Designing a nanobody against SPSB3

The target is SPRY domain-containing SOCS box protein 3 (SPSB3), a substrate-recognition subunit of a ubiquitin ligase. The site spans strands and loops, mixing nonpolar and aromatic side chains, such as Y30, L63 and F176, with charged ones, such as R27, E61 and E64.

Target sequence: MHGHVGEHWEWDMDAKSPAARLSPCRRAVYFHTDPVLESEGTAGVRGTKGFSHGEHYWEIEFLEPPCGSSVMVGLGTKKALLHTGNYQFIDLLGMDCESWGLSYKGSVWHGGESRTYTQPFYDKSTVIGVLLNLHTGTLVFYRNGSSLGLAFSGLDQVGAPLYPLVSSTAPETELFLGLRTCQFTSLQERCLQAIAQTLGQRAAADSLPLPAALQEQLGVRWGHPSRTLLGVRT

Starting nanobody: QVQLVESGGGLVQAGGSLRLSCAASRSDLSSMVVGWYRQAPGKQRELVADIDHRGYTSYADSVKGRFTIARDNAKNTAYLQMNSLKPEDTAVYYCNAFRGRRIGDTLWGQGTQVTVSS

The two are predicted to dock like this:
């Protein structure tokens, strides 16, 4: 991710379904691995790091083709459920307001509601990227390096740290936590973004009591309309 | 049979450097996640650095900027370059490799001792 630096976190041994097992490096997760017991529901795993600000990007690689009722990639609060029993094979991430999830079947979930977002993906070595921007409150998924577009907004208004999550109903599921990066806006950039959000109109940038260099930076960020027809889209 | 062999450990003065090697004889490291772990007496084994099958590296905070992990696919060998060594780096260093498939595909070496004297 451009402008990002690496950050270090892994799957949390203390925040997982009993039906999930982690590799020694805690980057791979295996679901429903007991050779005698059948899957009895949905198993989830949480990352060790909660995000409260900045922009965070991480990648989940499907080491085996996804299958079964549900395999999901997403994020949630510490209150998000990580396990169901009683043969509840569900889309666990996004079943309530504590989590958001993308199913391999192409739907995104939040608050118990779903919508079609992308085409299903069934290939092994599929890489799903998750981009969380807590300044703009946006969540975007990537498939094999390509953006799938805005999945959700309003994540900056949750009021609690947000943790990476994965879930599966199927014993063949093997997920690997790959790239993990972040970016934090500099103080100057945060101030400029706050000013832009307060104004709501790009045409007002040259009316601000700011140095000309900062007025110009706001104009560039907005795609100043004086160089094009009315309305600038980004 | 041992499938991973660590080498390159030894005694070194603080501020010095060592290069650890992890050679595989029966497994192709280029398709695996290779990690270096260390265990000091009375402490839990900790991850020091890893390089995944896509070539992305990750480092523990205690070694960032001083240690570098690399993989030479032609030699089927992973390396840990350890610079600016401190007495706190004294431990047995273990190489670990796995393909990221099913838990049973995990390989460990027998370890190599690194001792950093003041």
């Amino acid at each position: 991710m451009h402008g990002h630096v690496g950050e270090h976190w892994e799957w949390d041994m203390d925040a997982k379904s009993p039906a999930a097992r982690l590799s020694p490096c805690r980057r791979a997760v295996y679901f429903h691995t007991d050779p005698v017991l059948e899957s009895e529901g949905t198993a989830g795993v949480r990352g060790t790091k909660g995000f409260s600000h900045g922009e965070h990007y991480w990648e989940i690689e499907f080491l085996e083709p996804p299958c079964g009722s549900s395999v999901m990639v997403g994020l949630g609060t510490k209150k998000a459920l990580l396990h169901t029993g009683n043969y509840q094979f569900i889309d666990l991430l996004g079943m309530d307001c504590e989590s958001w999830g993308l199913s391999y079947k192409g739907s995104v979930w939040h608050g118990g509601e779903s919508r079609t977002y992308t085409q299903p993906f069934y290939d092994k070595s599929t890489v799903i990227g998750v981009l969380l921007n807590l300044h703009t409150g946006t969540l975007v998924f990537y498939r094999n390096g390509s953006s799938l577009g805005l999945a959700f907004s309003g994540l900056d208004q949750v009021g609690a740290p947000l943790y990476p999550l994965v879930s599966s109903t199927a014993p063949e599921t093997e997920l690997f936590l790959g790239l993990r990066t972040c970016q934090f806006t500099s103080l100057q950039e945060r101030c400029l973004q706050a000013i832009a959000q307060t104004l709501g109109q790009r045409a007002a940038a040259d009316s601000l009591p700011l140095p000309a260099a900062l007025q110009e930076q706001l104009g560039v960020r907005w795609g100043h309309p004086s160089r094009t027809l009315l309305g600038v889209r980004t | 049979q041992v499938q991973l062999v660590e080498s390159g450990g030894g005694l070194v003065q603080a501020g010095g450097s060592l290069r650890l090697s992890c050679a595989a004889s029966r497994s192709d490291l280029s398709s695996m996640v290779v990690g270096w772990y260390r265990q000091a007496p009375g402490k839990q084994r900790e991850l020091v650095a890893d390089i995944d099958h896509r070539g992305y590296t990750s480092y523990a905070d205690s070694v960032k900027g001083r240690f570098t992990i690399a993989r030479d696919n032609a030699k089927n060998t992973a390396y840990l370059q350890m610079n600016s060594l401190k007495p706190e780096d004294t431990a047995v260093y273990y190489c670990n490799a796995f393909r990221g498939r099913r838990i049973g595909d995990t390989l460990w070496g027998q370890g190599t001792q690194v001792t950093v004297s003041s």

Residues are numbered sequentially along each chain, without an antibody numbering scheme. All structures and binding effects here are computed estimates, and only experiments could confirm them. Each mutant is compared with the reference, the best design so far, which at first is the starting nanobody. Changes always refer to binder residues.

The first mutant is Y59F + G100N, and its predicted affinity is much lower. In the reference, Y59 of CDR2 hydrogen bonds through its backbone to target H8, while G100 of CDR3 only grazes target Y30, L63 and E174. The mutant has no reliable pose. Phenylalanine could in principle keep a backbone bond, but the effects of the two changes cannot be separated here.

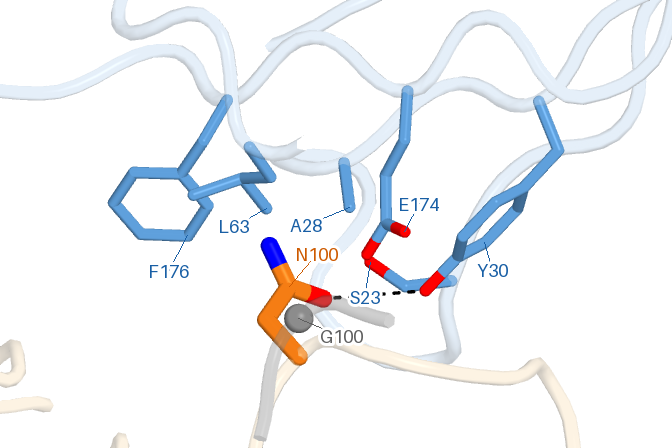
G100N near target Y30, L63, E174 and F176, with the old side chain gray, the new one orange and target residues blue. Throughout, dashed lines are the polar contacts of just the one model drawn; some don't hold up in repeat predictions, and the text doesn't count them.

D52Y + G100S ranks far worse. Binder D52, in CDR2, forms a salt bridge with target R27 and lies against F176. Tyrosine removes the charge and adds bulk, while serine puts a polar group at 100. Either could be responsible, and the model cannot place this mutant with confidence.

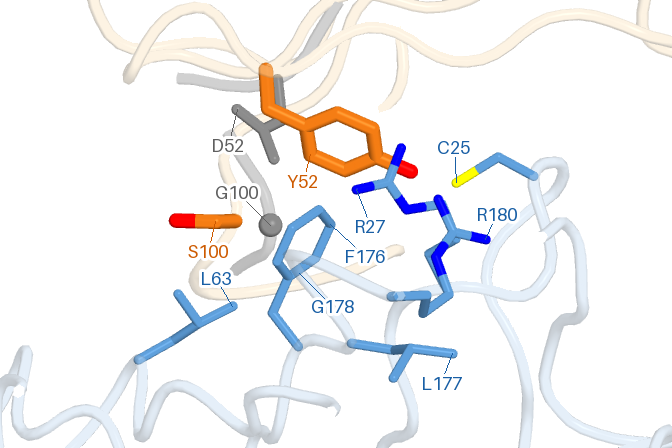
D52Y + G100S laid onto the reference pose, near target R27, L63 and F176.

With Y56P, predicted affinity decreases sharply. This CDR2 tyrosine rests against target L179. Proline offers less surface and restricts the backbone, which may be why no dependable pose emerges.

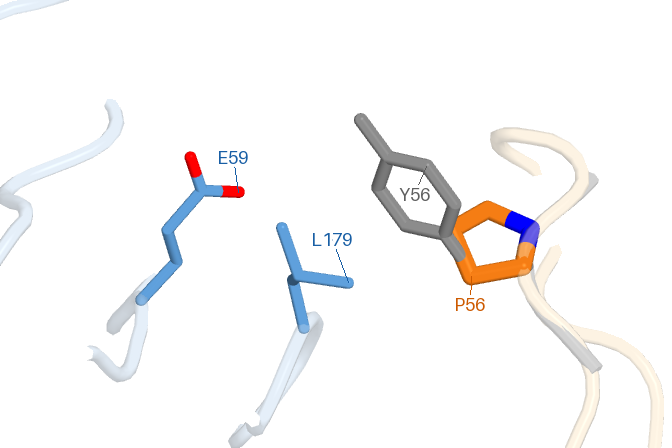
Y56P laid onto the reference pose, near target E59 and L179.

V33L + R101K gives a much higher predicted affinity. In CDR1, V33 touches only target F176, whereas the longer leucine also reaches C25 and R27. In CDR3, R101 has a salt bridge with target E64, but lysine merely brushes that area. Elsewhere, binder Y37 and Y59 lose their hydrogen bonds to the target, and W108 leaves target P24. Better filling at 33 is a plausible source of the gain, though neither change is tested alone. This mutant becomes the reference.

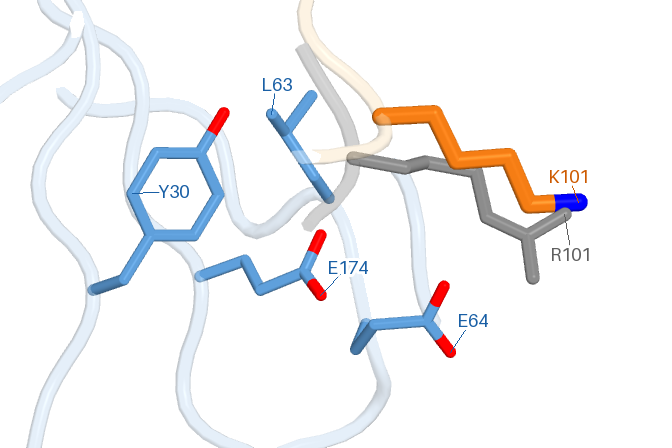
R101K near target Y30, L63, E64 and E174.

Adding I103M increases predicted affinity. Both the old and new CDR3 side chains lie against target R21 and Y30, so the contacts do not explain the gain. Perhaps flexible, unbranched methionine settles more easily there. The reference now carries V33L + R101K + I103M.

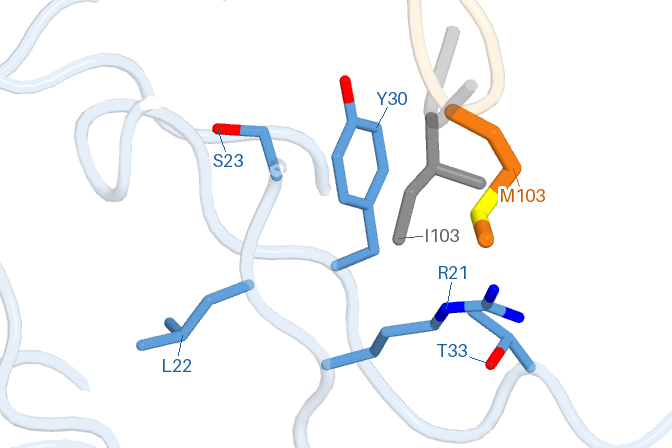
I103M near target R21, Y30 and T33.

F98Q is expected to hurt badly. The ring of F98, in CDR3, covers target S23, C25 and A28, and with glutamine the pose becomes uncertain. These small target side chains probably leave room for a broad nonpolar face, which a polar amide cannot supply.

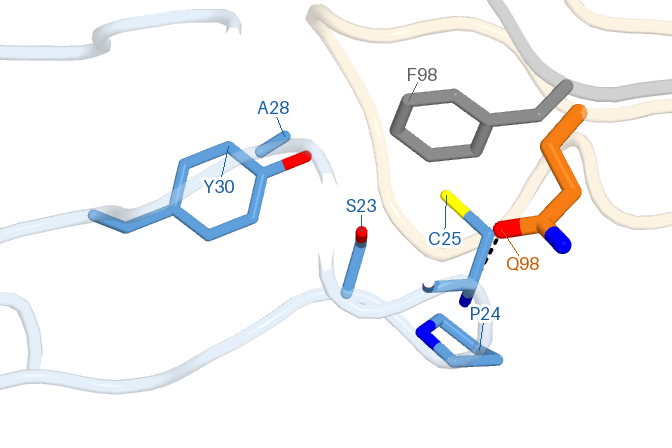
F98Q near target S23, C25 and A28.

G100N on its own ranks worse. Unlike glycine, asparagine presses against target L63 and F176. Binder R54 gains a hydrogen bond to the backbone of target S125, and binder R102 a salt bridge with target E174, while M103 loses target Y30. New contacts need not mean a better design: burying an amide against nonpolar residues may cost more than it returns.

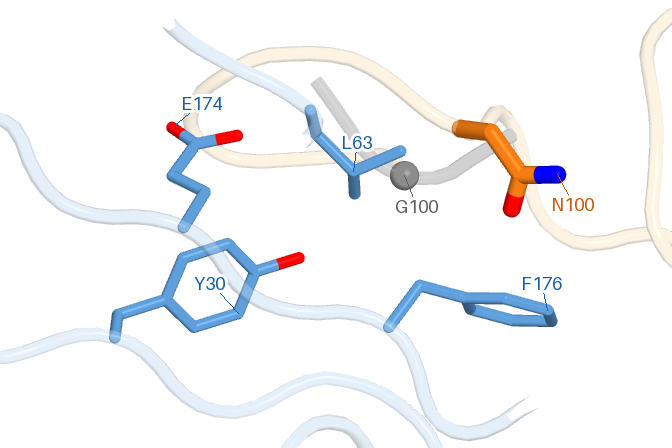
G100N near target Y30, L63, E174 and F176.

M103P is much less likely to bind, by the model. Proline still touches target R21 and Y30, as methionine does, and binder T106 gains contact with target P24. The contacts thus offer no explanation, but proline may constrain CDR3 unfavorably.

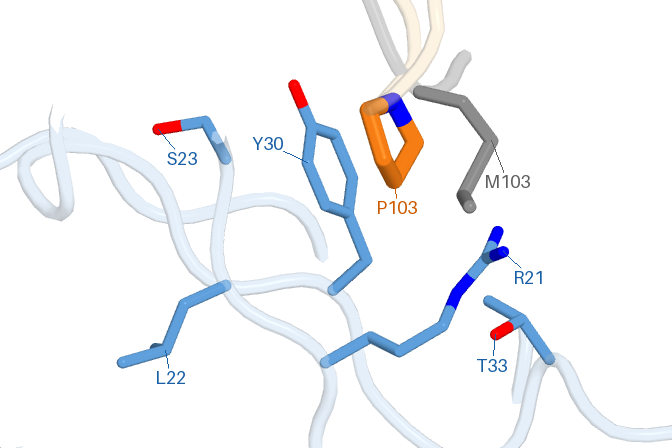
M103P near target R21, Y30 and T33.

For G100K, predicted affinity is far lower. Lysine reaches target L63 and F176, as glycine does not, and its backbone hydrogen bonds to Y30. However, binder H53 loses target F176, and binder K101 comes close to the like charge of target K124. That repulsion, along with a charge placed at a nonpolar patch, could account for the drop.

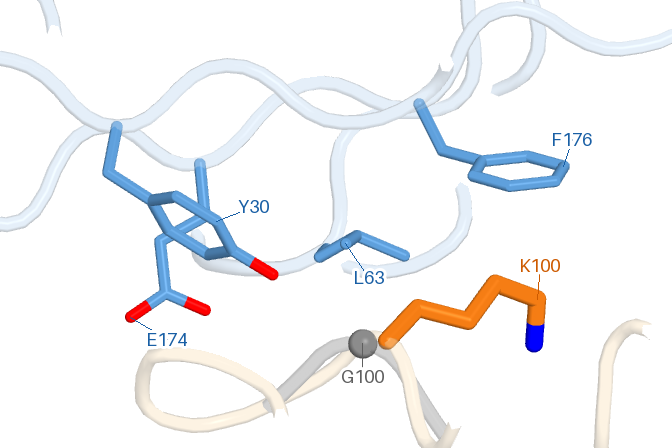
G100K near target Y30, L63, E174 and F176.

T106D lowers predicted affinity. This CDR3 threonine scarcely meets target P24, whereas aspartate sits against it, and binder K101 gains a backbone hydrogen bond to target Y30. A proline ring offers a carboxylate no partner, so the closer contact may shed water without compensation.

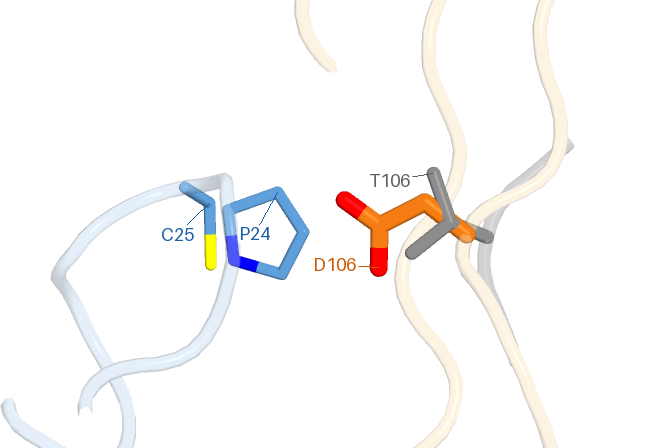
T106D near target P24 and C25.

L33R + S58Y ranks far worse. Binder L33 nestles among target C25, R27 and F176, and S58 of CDR2 hydrogen bonds to target H8 and R180. Arginine would bring a positive charge near R27, and tyrosine may be too large to keep serine's bonds. Without a trustworthy pose, both ideas remain conjecture.

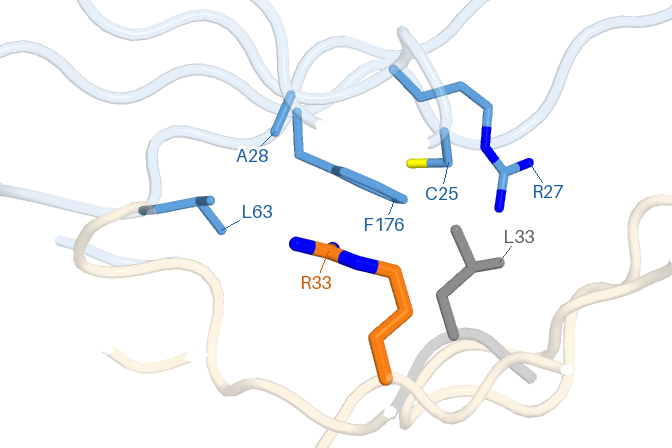
L33R near target C25, R27 and F176.

Predicted affinity falls steeply with F98Q + M103P. The mutant removes the ring over target S23, C25 and A28 and the methionine beside R21 and Y30, and the model finds no convincing arrangement. Each change is already unfavorable alone, and neither rescues the other.

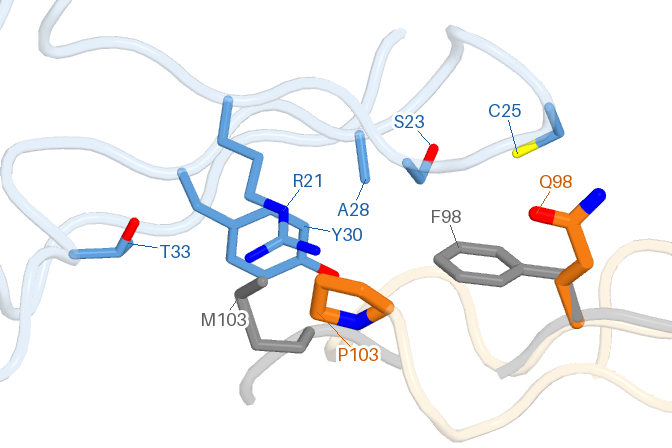
F98Q + M103P laid onto the reference pose, near target R21, S23, C25, A28 and Y30.

F98L is also expected to hurt greatly. Leucine keeps the position nonpolar, yet the pose is again unreliable. The patch at target S23, C25 and A28 therefore seems to need the size or flatness of the ring as well as its hydrophobicity.

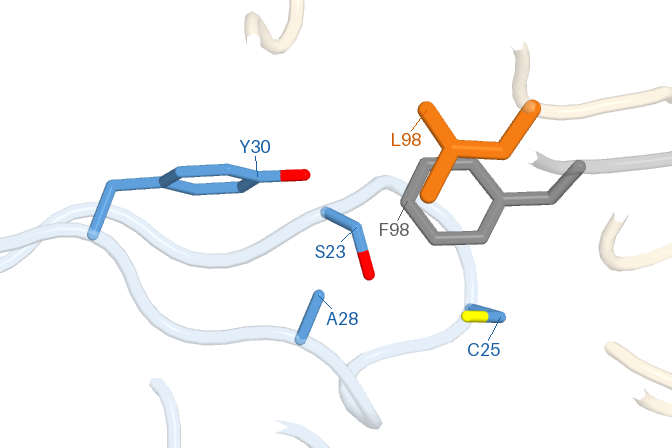
F98L near target S23, C25 and A28.

G100V + R102F is more likely to bind, by the model. Valine fills in against target L63 and F176, where glycine has no side chain to offer. Next along CDR3, phenylalanine at 102 keeps arginine's backbone hydrogen bond to target E174 and adds contacts with R21, Y30 and T33. Meanwhile, binder F98 loses target A28 and M103 loses target Y30. Valine plausibly suits the nonpolar patch better than asparagine or lysine, but the gain belongs to the pair. Both changes join the reference.

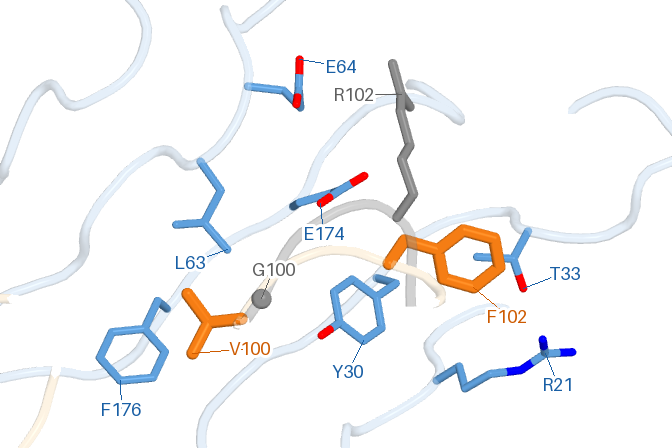
G100V + R102F near target R21, Y30, T33, L63, E174 and F176.

With F98Q + R99S, predicted affinity is lower. Binder F98 covers target S23 and C25, but glutamine only skims P24 and C25. Neither residue at 99, also in CDR3, holds a lasting target contact. The pose shifts, and binder F102 trades target T33 for L22 and S23. Loss of the ring is the likelier cause, given the earlier mutants at 98, although R99S may contribute.

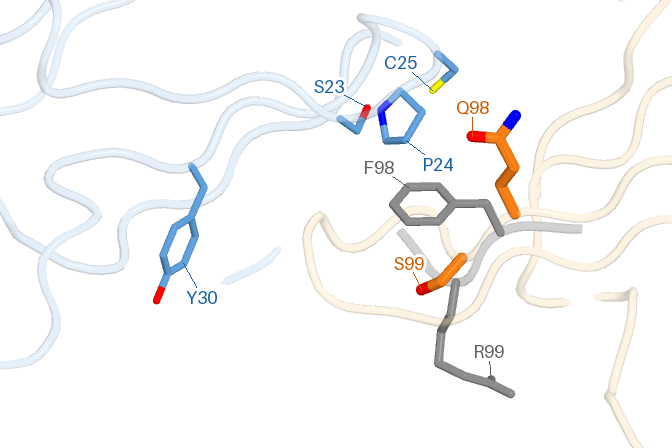
F98Q + R99S near target S23, P24, C25 and Y30.

L33A + R54K ranks much worse. In this reference L33 touches target C25, and alanine makes no persistent contact. R54 of CDR2 leans on target V127, while lysine hardly reaches it or E61. Binder H53 loses its packing against target E61, and F102 loses target Y30 and T33. New contacts, from binder Y37, K101 and F102 to target P24, L63 and E64 respectively, evidently do not compensate. Either shortened side chain could be loosening the fit.

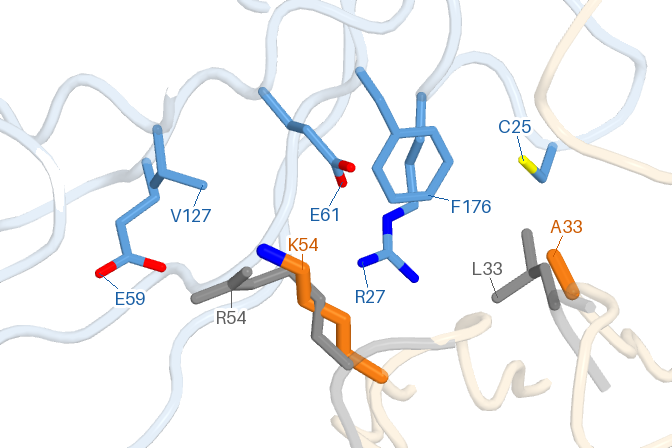
L33A + R54K near target C25, R27, E59, E61, V127 and F176.

The best design overall carries V33L + G100V + R101K + R102F + I103M. It ranks far better than the start, and its interface is predicted with confidence.

Final nanobody: QVQLVESGGGLVQAGGSLRLSCAASRSDLSSMLVGWYRQAPGKQRELVADIDHRGYTSYADSVKGRFTIARDNAKNTAYLQMNSLKPEDTAVYYCNAFRVKFMGDTLWGQGTQVTVSS

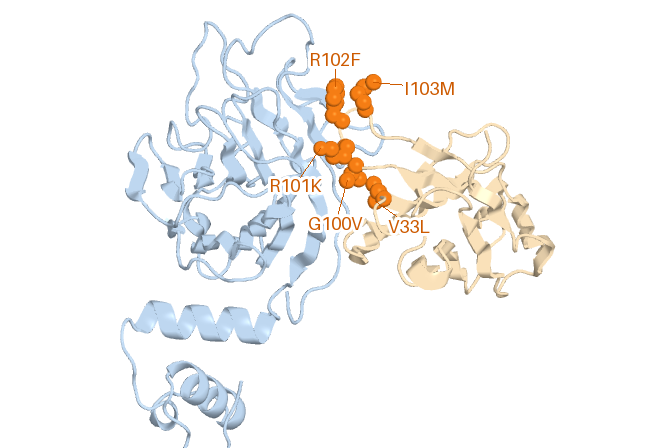
The whole final complex, with the target pale blue, the binder pale orange and side chains that differ from the start as orange spheres.

For this target, the predictions favor nonpolar side chains in CDR1 and CDR3 beside a largely polar CDR2. The clearest preference is for phenylalanine at binder 98, over target S23 and C25. Methionine is favored over isoleucine at 103, though it has no steady contact in the final model. Leucine at 33 against target C25, valine at 100 against L63 and F176, and phenylalanine at 102 against R21, Y30 and T33 are supported only as parts of pairs. So is K101, which in the final model bridges to target E64 and hydrogen bonds through its backbone to Y30.

In CDR2, the favored design keeps D50 and D52 paired with target R27, H53 at E61 and F176, R54 against V127, Y56 against L179, and S58 bonded to R180, although most are not tested individually. The predictions argue against proline at 56 or 103, glutamine or leucine at 98, asparagine or lysine at 100, and aspartate at 106. They favor matching each side chain's shape and polarity to its patch over simply adding contacts.